User: The target is a T9SS type A sorting domain-containing protein from Hymenobacter sp. J193: MNNFGILDLSGIPLAVEPDSRTPSTSMQLWPNPAQRVVQVAGLPAGQPLQFYDALGRLALTLPAPRGSAQVQLPPSLKPGVYIVRCGPATRRLVVE

The starting nanobody, numbered sequentially along its chain, is: QVQLVESGGGLVQAGGTLKLSCAASGSISSLFQMAWYRQAPGKQRELVASILFDGFTNYADSVKGRFTISKDNAENTLYLRMNSLKPEDTAVYYCKALRFGKSDVAAYWGQGTQVTVSS

Predicted structure:
């Protein structure tokens, strides 16, 4: 939430305000599907980014990125569906 | 710990329908994936279908269009509806669940339920 700044790119700022809050399990990954590069935002501080494959095997661990980051996916990460975990945050990523 | 109990297997004629159930209990709040696997005699256990925490489903090519995986979150029960069954679908069907641990993933399996499709 902190580093997204926004609602969505369709341009609908409503009266829904960011609280003085601090997010969060609001991790975002884009593009999804991704090929070689994925942007990540809303990451819990100090937590590694982990990619699990469809069989539950840990396929990739990256060091704790700070806030927003651009992640290069190594060629060894095969196309498929992954579960990306950072601390309590979880998202599905399709790699093409 | 997670316990998984399958039911709904049996003998069915080719072209028939069965619905398998897998009731999950225990420490289930951190499950992020559930799946059906099957193992025919003399073959390796293979993935049939899976469903993720966000509802995304995946199917083996051999069952696409015939089988449907779903999950009832209120009942903590995974289902597999199997239509247009073929003799090659004969196997023991297993429920699997994946749960996040602190730094790893734990896998849990049910005992299996036999599905037999006669010609």
């Amino acid at each position: 939430m902190n580093n997204f700044g926004i609602l969505d790119l369709s341009g609908i700022p409503l009266a829904v305000e960011p609280d003085s809050r601090t997010p969060s399990t609001s991790m975002q990954l884009w593009p999804n599907p991704a090929q070689r590069v994925v942007q990540v935002a809303g990451l819990p501080a100090g937590q590694p980014l982990q990619f699990y494959d469809a069989l539950g095997r840990l396929a990739l661990t990256l060091p704790a990125p700070r806030g927003s980051a651009q992640v290069q996916l190594p060629p060894s990460l095969k196309p498929g569906v992954y579960i990306v975990r950072c601390g309590p945050a979880t998202r599905r990523l399709v790699v093409e | 710990q997670v316990q998984l109990v399958e039911s709904g297997g049996g003998l069915v004629q080719a072209g028939g329908t069965l619905k398998l159930s897998c009731a999950a209990s225990g420490s289930i709040s951190s499950l992020f994936q559930m799946a059906w696997y099957r193992q025919a005699p003399g073959k390796q256990r293979e993935l049939v279908a899976s469903i993720l925490f966000d509802g995304f489903t995946n199917y083996a090519d051999s069952v696409k269009g015939r089988f449907t995986i779903s999950k009832d979150n209120a009942e903590n029960t995974l289902y597999l509806r199997m239509n247009s069954l073929k003799p090659e679908d004969t196997a023991v069907y297993y429920c699997k669940a994946l749960r996040f641990g602190k730094s790893d993933v734990a896998a849990y399996w049910g005992q299996g339920t036999q599905v037999t499709v006669s010609s």

Where do they meet?

Model: All structures and binding effects here are predictions from computer-modelled interfaces, not measurements. The site comprises the target's strand residues Y52, V81, I83, R85 and T90 to R92, plus loop residues A54 to G56. The nanobody approaches with all three CDR loops. Mutations always refer to the nanobody, and each candidate is compared with its parent, the best design so far.

User: What do D54->G in CDR2 and F100->K in CDR3 do?

Model: They are predicted to weaken binding sharply. In the parent, D54 forms a salt bridge with target R92, and F100 rests against target Y52, I83, R85 and T90. No reliable pose emerges, but glycine cannot keep that bridge, and lysine may be repelled by R85.

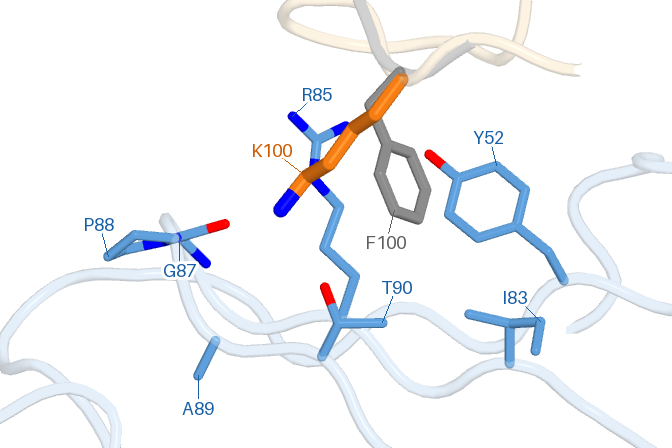
F100->K is overlaid on the parent's pose near target Y52, I83, R85 and T90, with the old side chain gray, the new orange and the target blue. Throughout, dashed lines are the polar contacts of just the one model drawn; only those that persist from model to model count as bonds in the text.

User: And F56->L in CDR2, with F100->Y?

Model: This candidate is predicted to destabilize the complex greatly, and its placement is uncertain. Leucine removes the ring lying against target V81 and R92, while tyrosine adds a hydroxyl near target I83 and T90. Either could be responsible.

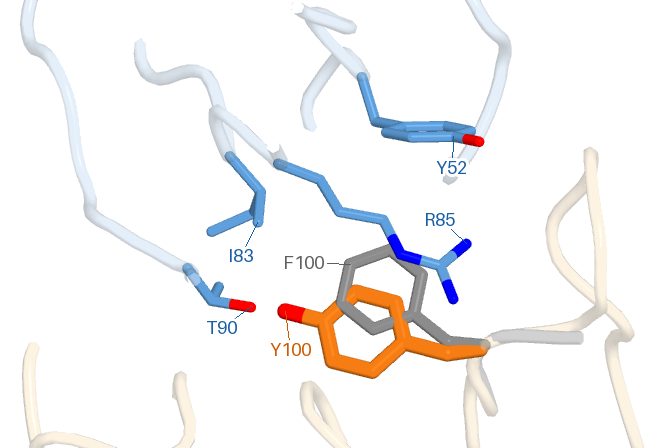
F100->Y is overlaid beside target Y52, I83, R85 and T90.

User: What about F56->R with V105->P in CDR3?

Model: Much weaker binding is predicted, with no dependable pose. Arginine would put positive charge beside target R92, and proline could bend the loop where V105 meets target Y52.

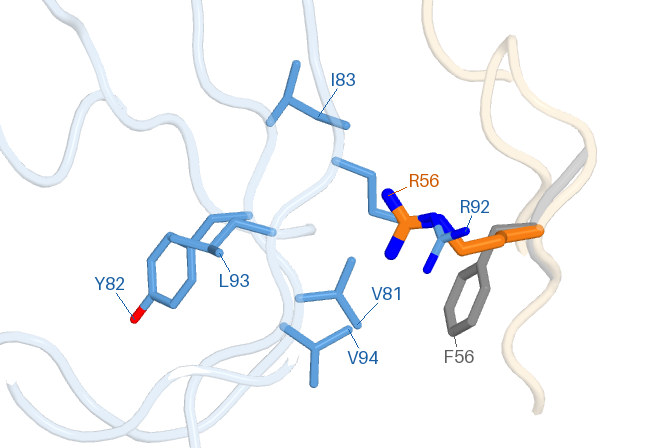
F56->R is overlaid near target V81, I83 and R92.

User: F56->W with V105->N?

Model: The pair is predicted to destabilize the complex severely. The pose is unresolved, but tryptophan may crowd target V81 and R92, and polar asparagine may suit target Y52 less than valine does.

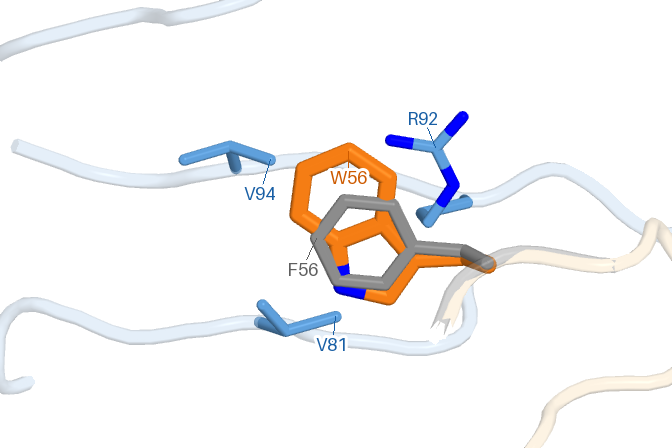
F56->W is overlaid beside target V81, R92 and V94.

User: And F56->W with K96->M in CDR3?

Model: These are predicted to weaken binding, again without a trustworthy pose. Methionine cannot supply K96's hydrogen bond to the backbone of target L55. Both tryptophan candidates fall behind, which casts suspicion on the larger ring without isolating it.

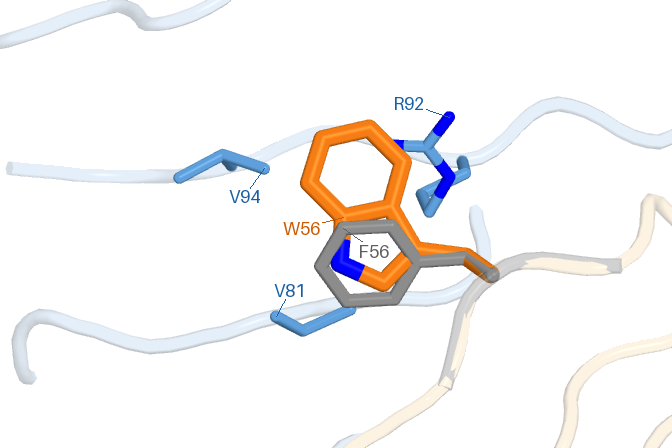
F56->W is overlaid near target V81, R92 and V94.

User: How about F56->Y with D104->G in CDR3?

Model: This combination is predicted to strengthen binding and becomes the parent. The pose shifts, with tyrosine keeping the contacts to target V81 and R92. D104 only grazes target Y52 and R85, and glycine grazes just Y52. Glycine may let the loop settle, but the contacts do not clearly explain the gain.

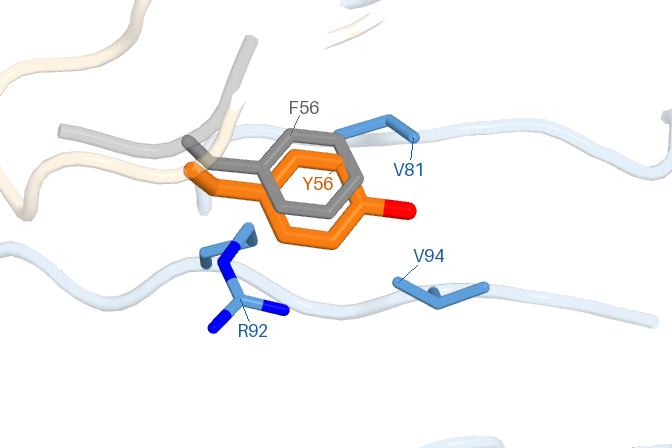
F56->Y is shown with target V81, R92 and V94.

User: What does F100->E do alone?

Model: It is predicted to weaken binding drastically, and no convincing pose remains. Glutamate could in principle pair with target R85, but it gives up the ring that covers target Y52, I83 and R85. That nonpolar surface appears to matter more than an opposite charge.

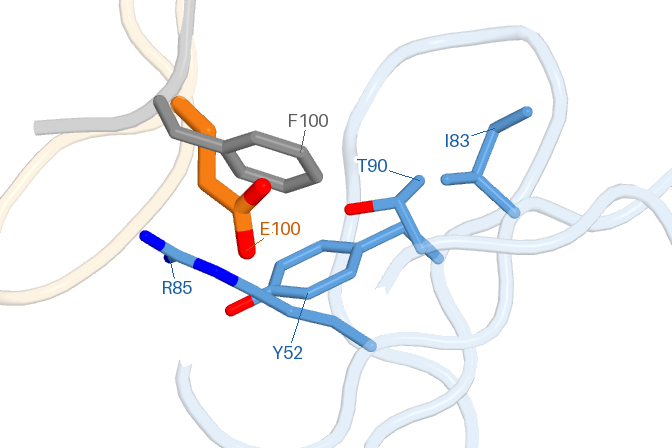
F100->E is overlaid beside target Y52, I83, R85 and T90.

User: N58->L in CDR2 with G101->T in CDR3?

Model: Together they are predicted to stabilize the complex, and both carry forward. N58 has no consistent contact, whereas leucine reaches target V81, a natural hydrophobic partner. Position 101 goes from brushing target R85 to hydrogen bonding with it through the backbone. As the pose shifts, the nanobody's G104 also bonds to R85 and K96 regains its bond to target L55, though F100 leaves target I83.

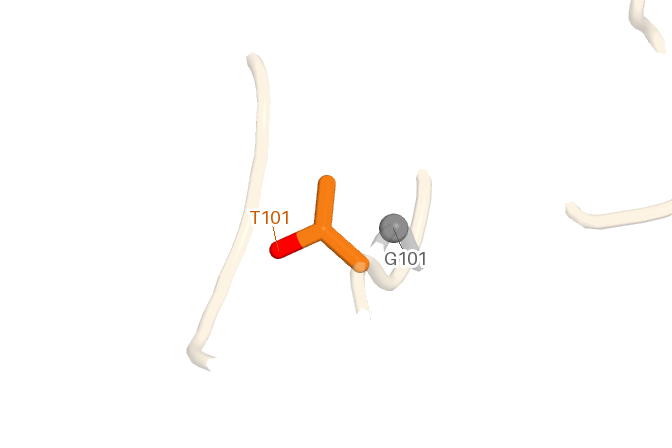
G101->T is shown with no target residue near enough to be drawn.

User: F53->Y and L58->Y, both in CDR2?

Model: The prediction is a large loss of binding strength. Y53 keeps target I83 and T90 but trades the R91 contact for a hydrogen bond to R92's backbone. Y58 loses leucine's hold on target V81. In the shifted pose, the nanobody's Y56 reaches target V94 and F100 regains I83, apparently without compensating.

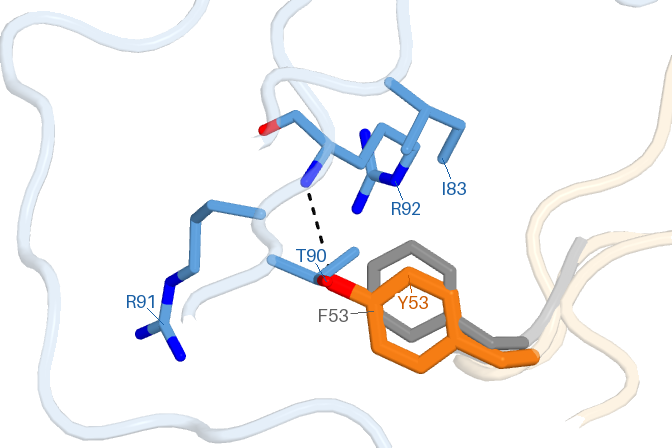
F53->Y is shown with target I83, T90, R91 and R92.

User: K102->P alone, in CDR3?

Model: It is predicted to leave binding essentially unchanged, so the parent stays. The pose moves, but both residues merely skim target R85, suggesting that this side chain contributes little directly.

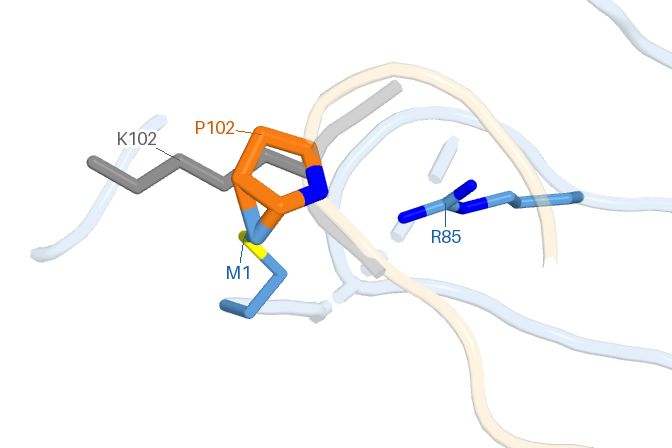
K102->P is shown near target M1 and R85.

User: Q33->L in CDR1?

Model: This mutation is predicted to strengthen binding and joins the parent. Glutamine's hydrogen bond to the backbone of target A54 gives way to leucine nestling against that alanine. The pose adjusts, returning the nanobody's F100 to target I83. A nonpolar contact seems to serve better here than a polar bond that must compete with water.

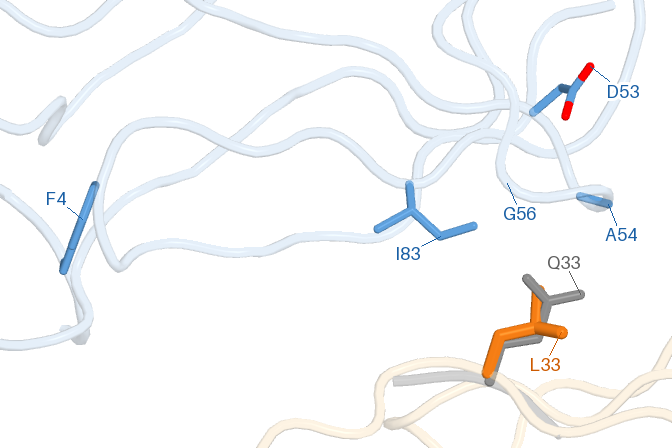
Q33->L is shown with target D53, A54, G56 and I83.

User: L52->I in CDR2 with F100->Y?

Model: They are predicted to destabilize the complex markedly. Isoleucine keeps target I83 but loses leucine's contact with R92. Y100 stays against target R85 and T90 and hydrogen bonds to T90, yet lets go of Y52 and I83. The new bond probably cannot repay so much lost packing.

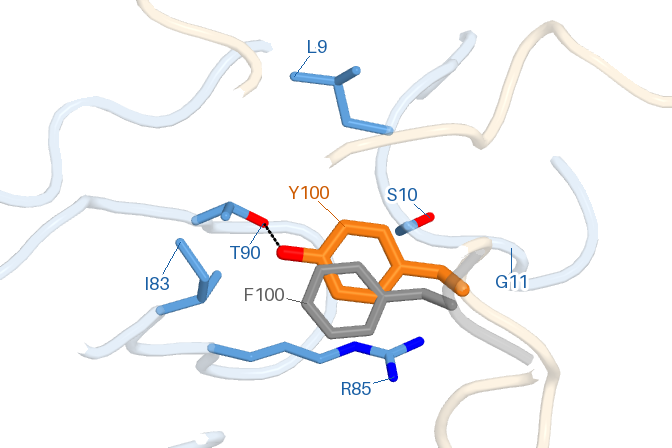
F100->Y is shown with target I83, R85 and T90.

User: L31->F in CDR1 with K102->P?

Model: This candidate is predicted to stabilize the complex and takes over as parent. Neither residue at 31 touches the target steadily, and position 102 still just skims target R85. The nanobody's L98 does gain a contact with target G56, so the effect may be indirect. Proline alone was neutral in an earlier parent, which hints at a role for F31, alone or in combination.

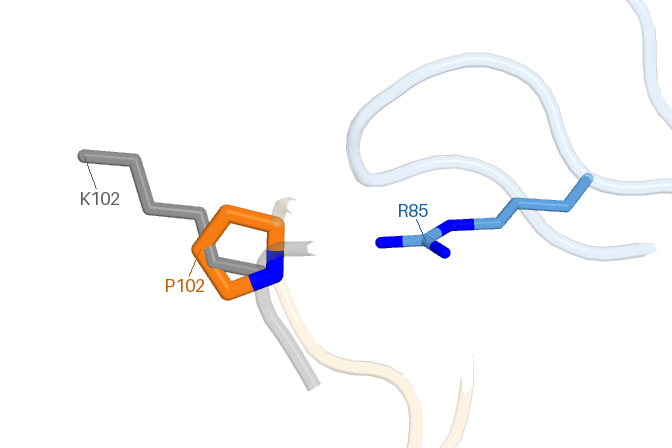
K102->P is shown beside target R85.

User: D54->Q with L98->Q in CDR3?

Model: Binding is predicted to weaken substantially. Q54 replaces the salt bridge and packing against target R92 with a hydrogen bond. Q98 bonds to the backbone of target G56 instead of resting against it. The pose shifts, and despite some new contacts, the nanobody's L33, L52 and L58 lose target A54, R92 and V81, respectively.

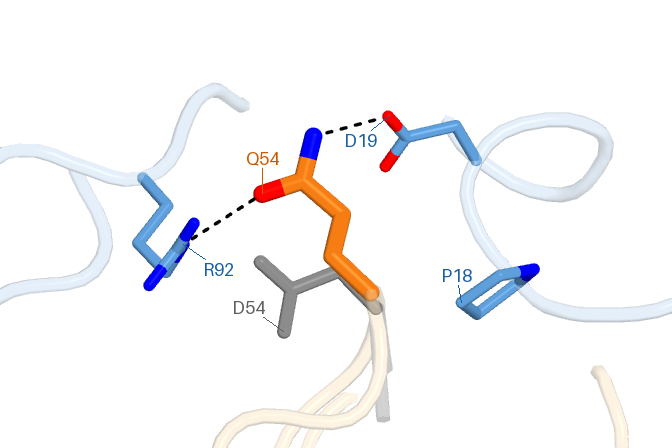
D54->Q is shown with target P18, D19 and R92.

User: F100->D with T101->V?

Model: These are predicted to destabilize the complex heavily. Aspartate forms a salt bridge with target R85 but abandons the ring's packing, including against target Y52 and I83. The nanobody repositions and gains other contacts, but positions 101 and 104 both lose their backbone bonds to R85. As with glutamate, charge seems a poor substitute for phenylalanine.

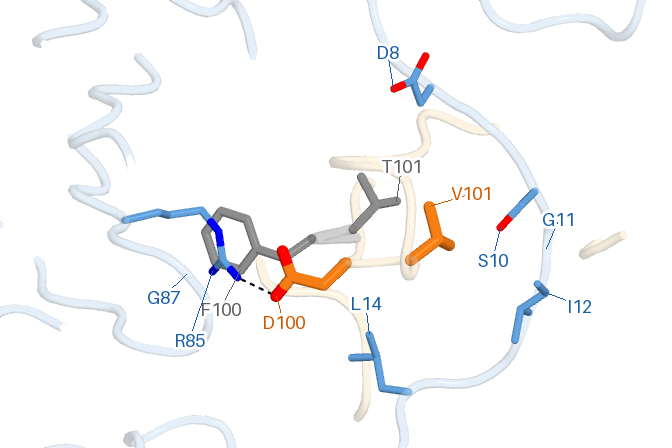
F100->D and T101->V are shown near target I12, L14, R85 and G87.

User: F53->I with Y56->F?

Model: The pair is predicted to weaken binding. F53 spans target I83, T90 and R91, whereas isoleucine hardly reaches T90. Position 56 keeps target V81 and R92, so the missing ring at 53 is the likelier cause, though the lost hydroxyl may also count.

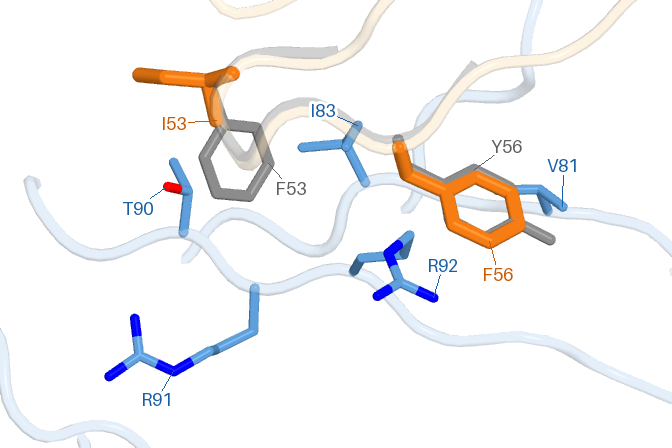
F53->I and Y56->F are shown with target V81, I83, T90, R91 and R92.

User: L98->V with F100->M?

Model: A less stable complex is predicted. The shorter valine falls away from target G56, and methionine lies against target R85 and T90 but misses Y52 and I83. The nanobody's F32 and K96 gain contacts while L33 loses target A54. Being hydrophobic seems insufficient without the right shape and reach.

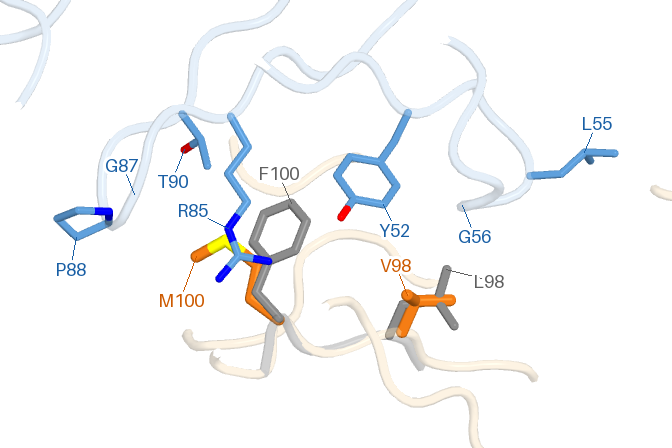
L98->V and F100->M are shown with target Y52, G56, R85 and T90.

User: Which design comes out best?

Model: The one carrying L31->F, Q33->L, F56->Y, N58->L, G101->T, K102->P and D104->G. It has a confidently modelled interface and is predicted to bind far more strongly than the start: QVQLVESGGGLVQAGGTLKLSCAASGSISSFFLMAWYRQAPGKQRELVASILFDGYTLYADSVKGRFTISKDNAENTLYLRMNSLKPEDTAVYYCKALRFTPSGVAAYWGQGTQVTVSS

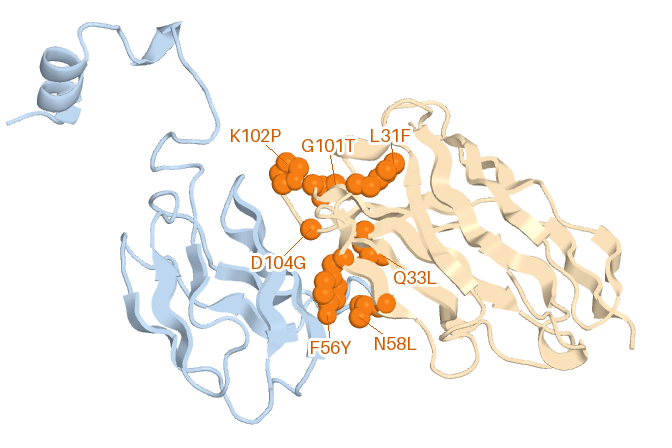
The final complex shows the target in pale blue, the nanobody in pale orange and the changed side chains as orange spheres.

User: What does this target want from a binder?

Model: The predictions favor a hydrophobic core around target I83, built from the nanobody's F32, L52, F53 and F100, with F100 also covering target Y52 and R85. Around it, they favor leucines at 33, 58 and 98 against target A54, V81 and G56, and V105 against target Y52. Target R92 is best met by the nanobody's acidic D54 and aromatic Y56, and target R85 by backbone hydrogen bonds from positions 101 and 104.

They disfavor replacing F100, even with tyrosine or with an acid that could pair with R85, and generally disfavor trading snug packing for an extra polar bond. Candidates that remove D54's charge, replace F53, or put leucine, arginine or tryptophan at 56 also fall behind. Those mutations all come in pairs, so their individual costs remain uncertain.